# A nanobody interface with a bacterial DUF5405 domain

A surface crowded with charged side chains poses a chemical problem: each buried charge gives up water and needs a suitable partner in return. The site examined here, on a bacterial DUF5405 domain-containing protein, mixes acidic and basic residues with scattered hydrophobic ones across helices, strands and loops. The binder was a 124-residue nanobody (VHH). All structures and effects on binding came from computation, not measurement.

Target sequence: MLDMKIEDYRITSDSRNIVLSKVRRDEEGNIRYTEAKEESRADIGYFQTISSCLKAIQRDYVLSEERTIKSIIEYKKALENITRQFEQACEIEEEK

Starting nanobody: QVQLQESGGGLEQAGDSLRLSCAASGLTFDINSFGWFRQAPGKEREFVAYISSIGGRAYYTNSVKGRFTISRDNAKNTVYLQMNSLKPEDTAVYYCARESGYTSRGPDEAYDYWGQGTQVTVSS

Computed backbone of the complex, before any changes:
């Protein structure tokens, strides 16, 4: 079962799919939690592979960023950061 | 081992400014997100500010908006909290914390590494 975190994105799995979701935050930036103390999340999509899931994260980041990306360098840095967080998340998952 | 060390606290007068620093080691700094928290005597620790890894997106609790600015210097592995227009109610021990690499069960687990804190005291 997957349970990986990249910024506000969450990568989990059910019996059939890799599930991508995004946490909801309040106006002060705090993650919202359910009464059962689980993160409140909005589903983004369902994927067959980690690769397709990662591409969806990269696309959603561009569309959902609070401020406009104004240069190709800024965009490249964001994509690099996402990839490195994915690599870190894989290491954490292996340690479980 | 992840370590966070706050510094820069002290005694200030109302209206003054102070900059706190949080030096981080044992982690890949630029892919981590951080928060500042504070705890006044007899009160629960409260959220102050948050900074993301991507784009340096910042959030603040309402009582500090417009007065405090969180920032980061990835070259120095350091998170800052610039505190302007200090008020006596800002008196507290200030802690920096790393947002967990795991999903959390409730706000108590959202941050997994904490510094030892630095005292800020603001007199009227």
């Amino acid at each position: 079962m997957l349970d990986m975190k990249i910024e506000d994105y969450r990568i989990t799995s059910d019996s059939r799919n890799i599930v991508l979701s995004k946490v909801r935050r309040d106006e002060e930036g705090n993650i919202r939690y359910t009464e059962a103390k689980e993160e409140s999340r909005a589903d983004i999509g369902y994927f067959q592979t980690i690769s397709s899931c990662l591409k969806a994260i990269q696309r959603d980041y561009v569309l959902s960023e609070e401020r406009t990306i104004k240069s190709i360098i800024e965009y490249k840095k964001a994509l690099e950061n996402i990839t490195r967080q994915f690599e870190q998340a894989c290491e954490i998952e292996e340690e479980k | 081992q992840v370590q966070l060390q706050e510094s820069g606290g002290g005694l200030e007068q109302a209206g003054d400014s102070l900059r706190l620093s949080c030096a981080a080691s044992g982690l890949t700094f630029d892919i981590n997100s951080f928060g500042w928290f504070r705890q006044a005597p007899g009160k629960e620790r409260e959220f102050v500010a948050y900074i993301s890894s991507i784009g340096g997106r910042a959030y603040y609790t309402n009582s500090v908006k417009g007065r405090f600015t969180i920032s980061r210097d990835n070259a120095k592995n350091t998170v800052y909290l610039q505190m302007n227009s200090l008020k006596p109610e800002d008196t507290a021990v200030y802690y920096c914390a790393r947002e967990s690499g795991y999903t959390s069960r409730g706000p108590d687990e959202a941050y997994d590494y904490w510094g030892q804190g630095t005292q800020v005291t603001v007199s009227s």

Residues are numbered sequentially along each chain, not by an antibody scheme. Each trial mutated the nanobody and was compared with the reference, the best design up to that point.

## CDR3 at the target's N-terminus

The first trial made T103R in CDR3, where the threonine hydrogen-bonded to target D3. The modelled interface deteriorated, and no reliable binding pose emerged. Arginine might have paired with D3, but its length and the nearby target R10 and R41 may have worked against it.

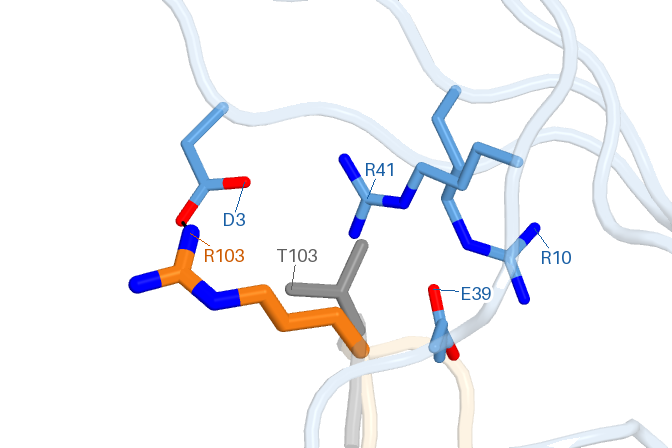
T103R near target D3, R10, E39 and R41, with the old side chain gray, the new one orange and target residues blue. These views use one predicted model apiece and draw its polar contacts as dashes; the text counts only contacts that most of the models share.

Next, T103Q was combined with S100Y, replacing a serine whose backbone hydrogen-bonded to target K5. A large deterioration followed, leaving the pose uncertain. Both side chains grew, so crowding is plausible, although neither mutation can be singled out.

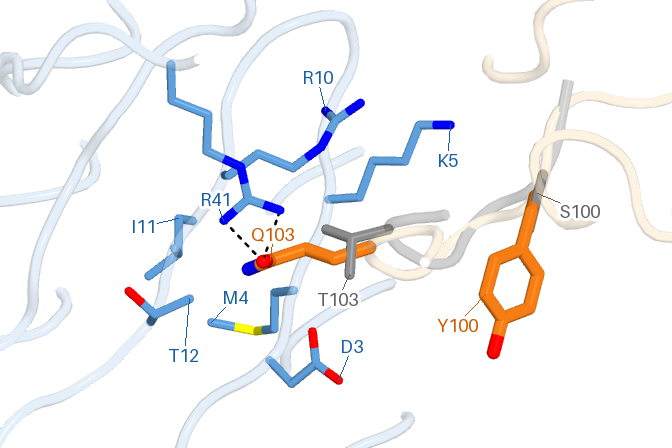
T103Q and S100Y near target D3, K5, R10 and R41.

## CDR1 and CDR2 among the target's charges

R57I removed a CDR2 arginine that formed a salt bridge with target D8. The modelled interface was essentially unchanged, and the reference was kept. Isoleucine lay against target E66 and R67, suggesting that the salt bridge was dispensable or that new packing offset its loss.

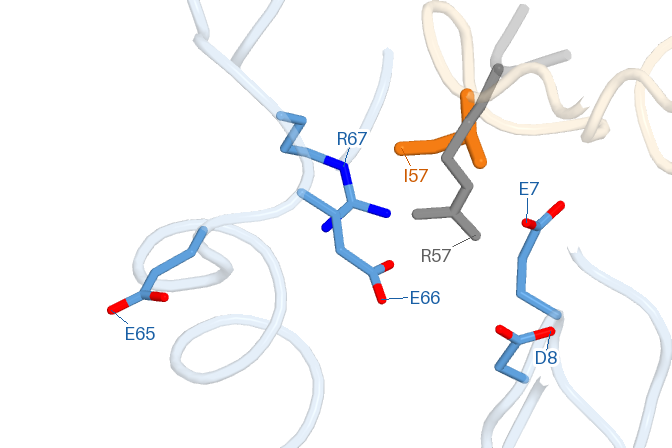
R57I among target E7, D8, E65, E66 and R67.

S53N altered a CDR2 serine hydrogen-bonded to target E7, N81 and Q85. The modelled interface deteriorated sharply, with no dependable pose. Asparagine is also polar, but its larger amide probably could not fit a network arranged around a small hydroxyl.

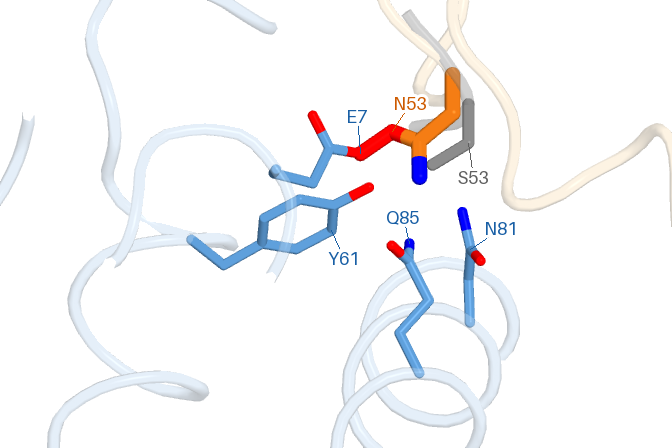
S53N beside target E7, Y61, N81 and Q85.

The following trial paired D30K in CDR1 with Y50H in CDR2. The aspartate had formed a salt bridge with target R84 and a backbone hydrogen bond to N81, while the tyrosine rested against target R25. The deterioration was large, and the binder could not be placed with confidence. Lysine would be expected to repel R84, but the smaller histidine ring may also have contributed.

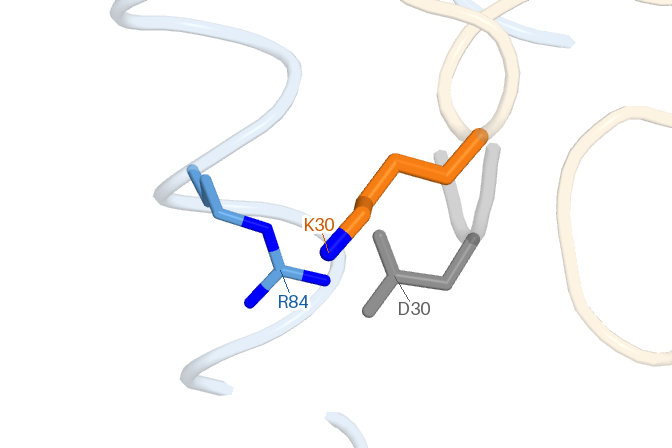
D30K beside target R84.

R57K shortened the partner of target D8, and R105P replaced a CDR3 arginine that only grazed target A36 and K37. Together they made the modelled interface deteriorate and left the pose unresolved. Since position 57 had tolerated isoleucine, a backbone constraint from proline is the likelier cause, though it was not tested alone.

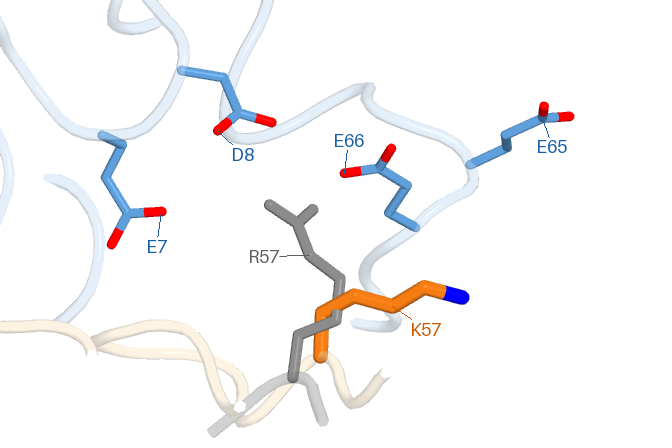
R57K among target E7, D8, E65 and E66.

## Along the CDR3 loop

G106V added a branched side chain where the binder's backbone hydrogen-bonded to that of target K37. The modelled interface deteriorated greatly, and no credible pose remained. Such a close approach of main chains may leave little room for valine.

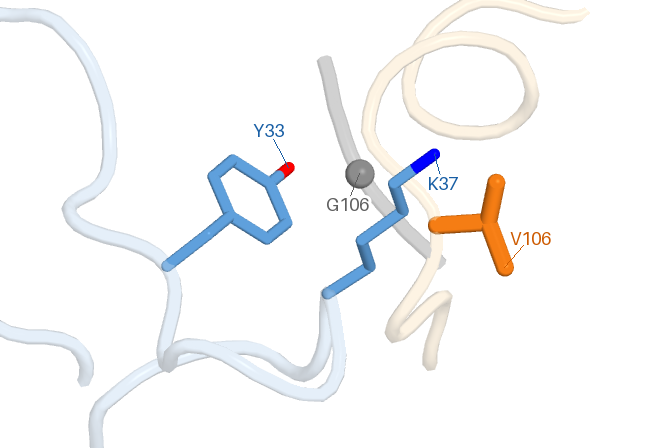
G106V near target Y33 and K37.

G106A placed just a methyl group at the same contact. Again the deterioration was large and the pose uncertain. This suggests that glycine was needed either for its minimal size or for a backbone conformation that other residues adopt poorly.

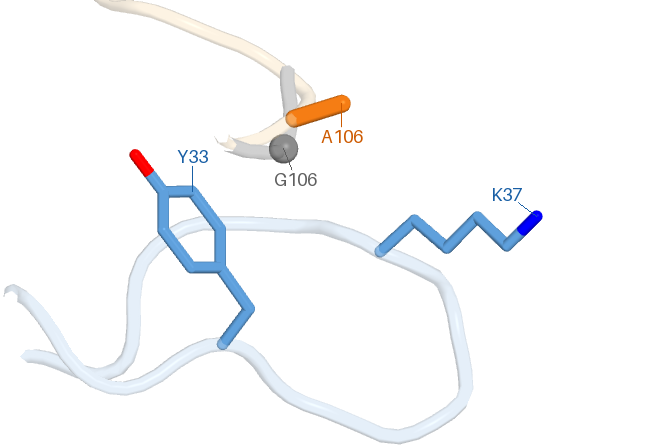
G106A near target Y33 and K37.

G101L and S104Q were then introduced together. The glycine had only brushed target K5 and I92, whereas the serine hydrogen-bonded to target Y33 and, through its backbone, to E39. The modelled interface deteriorated, with no trustworthy pose. Either lost flexibility or displacement of the serine's bonds could account for this.

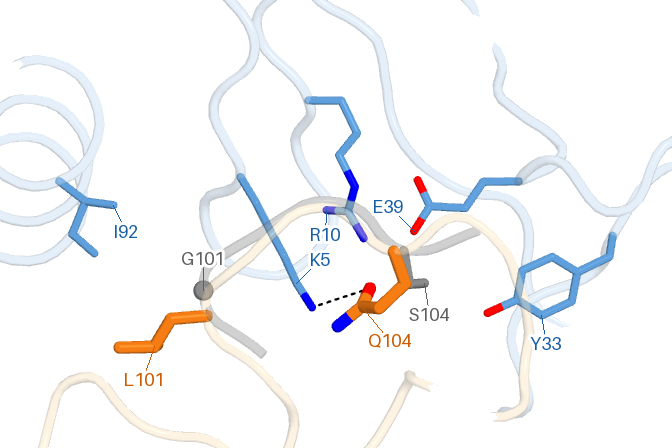
S104Q and G101L near target K5, R10, Y33, E39 and I92.

S104Y with G106L enlarged both small residues bonded to target Y33, K37 and E39. The result was a severe deterioration and an unresolved pose. The earlier substitutions of G106 suggest that leucine alone could explain it, so little can be inferred about the tyrosine.

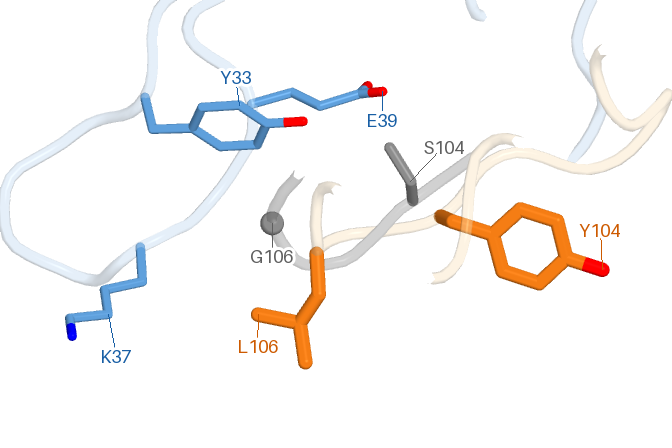
S104Y and G106L near target Y33, K37 and E39.

Y102R replaced a tyrosine lying against target I92 and K96. The modelled interface improved, and this design became the reference. Arginine retained the contact with I92 and formed a salt bridge with target E95. It probably suited this helix end because its aliphatic stem could cover a hydrophobic residue while its charged tip reached an acid.

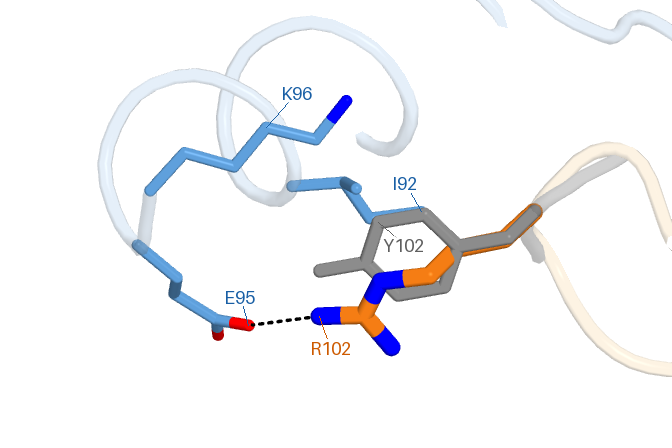
Y102R beside target I92, E95 and K96.

## Contacts with target R25 and K5

In the design now carrying R102, Y50L exchanged the ring resting on target R25 for an aliphatic group. The modelled interface deteriorated markedly, and no pose could be assigned confidently. Leucine presumably lacked the reach and flat face that tyrosine offers an arginine.

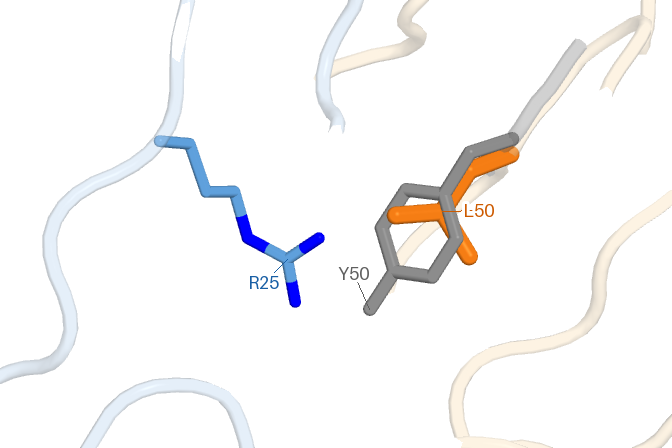
Y50L beside target R25.

S100L and G101Y enlarged the serine whose backbone bonded to target K5 and the glycine that skimmed K5 and I92. A large deterioration resulted. L100 kept the backbone bond and Y101 packed against target Q88, but the binder's R102 lost its contact with I92. The added bulk may have shifted the loop, trading an established contact for a less useful one.

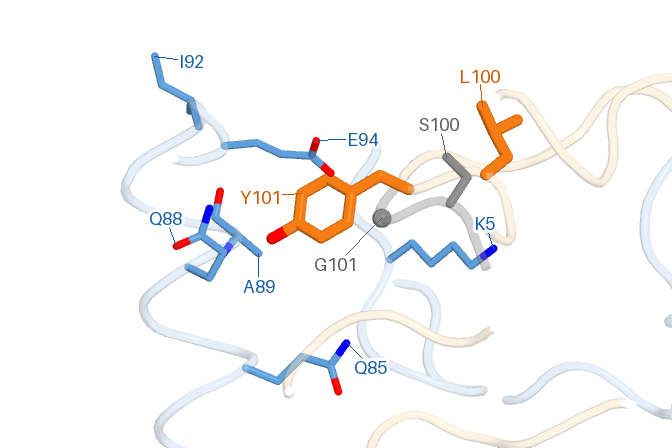
G101Y and S100L near target K5, Q85, Q88 and I92.

Y50V put a still shorter side chain in place of the tyrosine against target R25. Here too the modelled interface deteriorated steeply. Valine made no persistent target contact, and the binder's Y59 and N62 lost interactions with target E28, suggesting that the tyrosine also steadied neighbouring contacts.

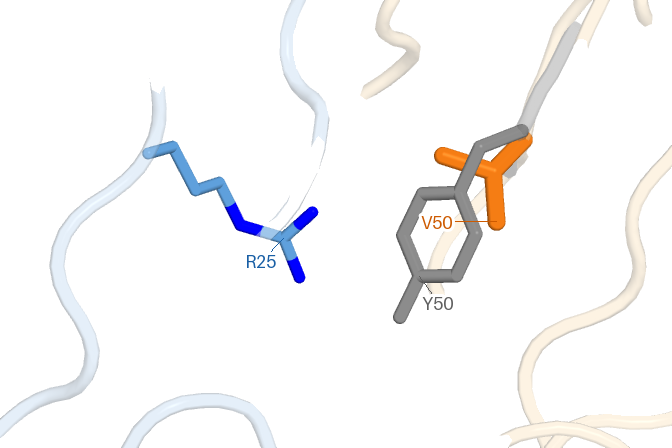
Y50V beside target R25.

Y50F kept the ring that met target R25 and removed only its hydroxyl. The modelled interface deteriorated, though less than with leucine or valine. Phenylalanine scarcely reached R25. The binder's G106 gained a backbone hydrogen bond to target Y33, but its I54, Y59 and N62 lost contacts with target A78, R25 and E28, respectively. Both ring and hydroxyl therefore seem to matter.

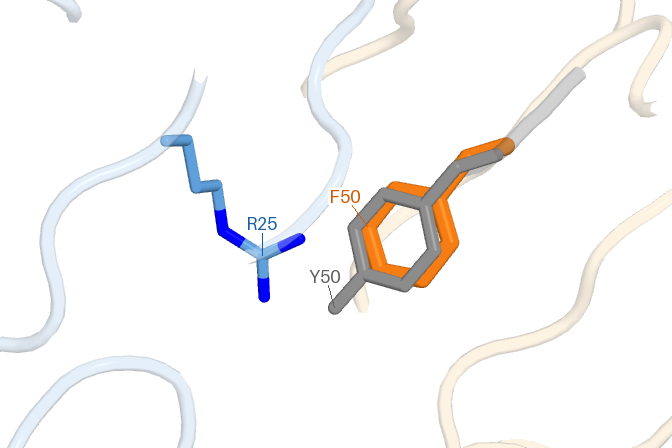
Y50F beside target R25.

## Around target E7 and D3

I54L in CDR2 was combined with T103V in CDR3. In the reference, the isoleucine packed against target E7, Y61, A78 and N81, with backbone hydrogen bonds to E7 and Y61. The threonine bonded to target D3 and touched E39. The modelled interface improved, and both mutations passed into the new reference. Leucine kept that packing and also reached target I82, while losing the bond to Y61. Valine lay against D3 and E39 without a hydrogen bond. A better hydrophobic fit at position 54 is plausible, and compact size may matter more than polarity at 103, but the contributions were not separated.

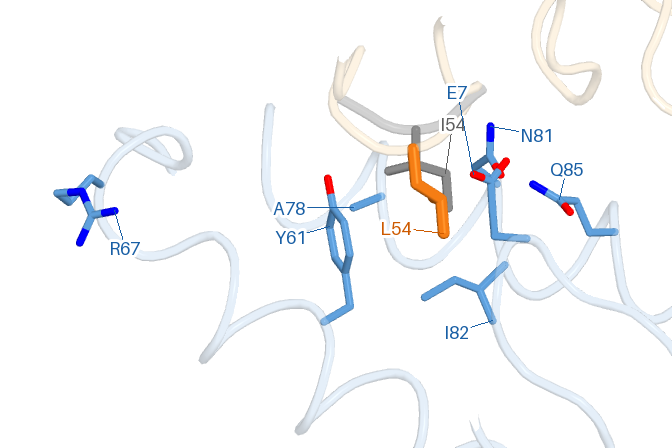
I54L among target E7, Y61, A78, N81, I82 and Q85.

S33Q lengthened a CDR1 serine that had only marginal contact with target E7. With it the modelled interface improved, and the mutation was retained. Glutamine packed against E7, and the binder's S53 regained a hydrogen bond to target N81. The longer polar side chain probably filled space at the edge of that network and supported it.

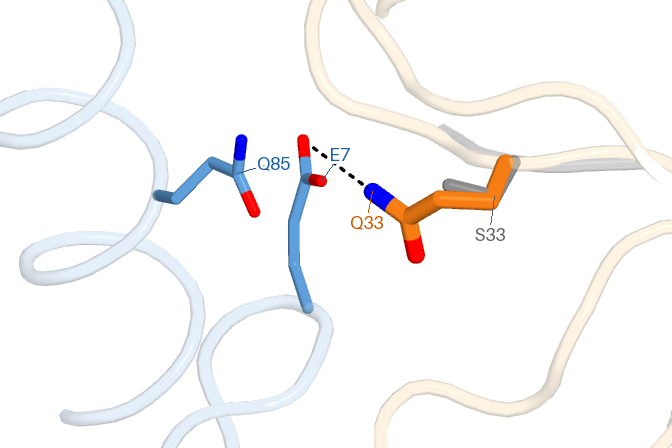
S33Q beside target E7 and Q85.

## What the target asks of a binder

The best design carried S33Q, I54L, Y102R and T103V. Its modelled interface was confidently placed and greatly improved over the starting one.

Final nanobody: QVQLQESGGGLEQAGDSLRLSCAASGLTFDINQFGWFRQAPGKEREFVAYISSLGGRAYYTNSVKGRFTISRDNAKNTVYLQMNSLKPEDTAVYYCARESGRVSRGPDEAYDYWGQGTQVTVSS

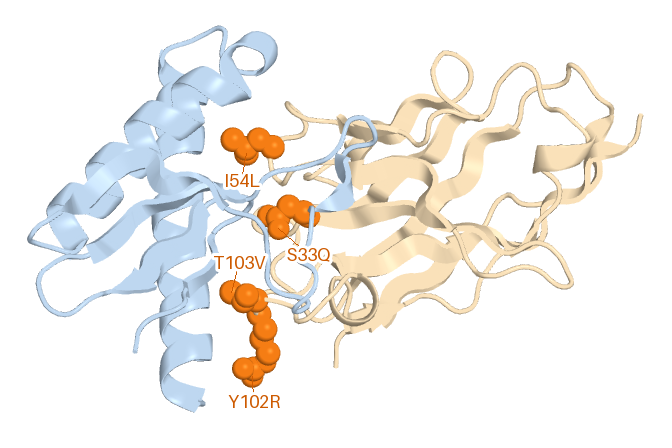
The final complex, with the target pale blue, the binder pale orange and side chains that differ from the start as orange spheres.

The predictions favor a small hydroxyl at binder position 53, bonded to target E7, Y61, N81 and Q85. Beside it they favor glutamine at 33 against E7 and an aliphatic residue at 54 against Y61, A78 and N81. Position 50 calls for tyrosine, which hydrogen-bonded to target R25 in the final model. Arginine at 102 suits the pairing of target I92 and E95.

The final model also used binder D30 and E99 to pair with target R84 and R25, I31 to pack on the helix bearing R84, and T61 and N62 to bond to target E28. None of these was tested in isolation. Position 57 tolerated losing its charge.

Elsewhere in CDR3, the predictions favor compact residues, most clearly glycine at 106, along with valine or threonine at 103. They argue against arginine at 103, asparagine at 53 and loss of the tyrosine at 50. On the weaker evidence of paired mutations, bulk at 100, 101 and 104, proline at 105 and a positive charge at 30 are also best avoided.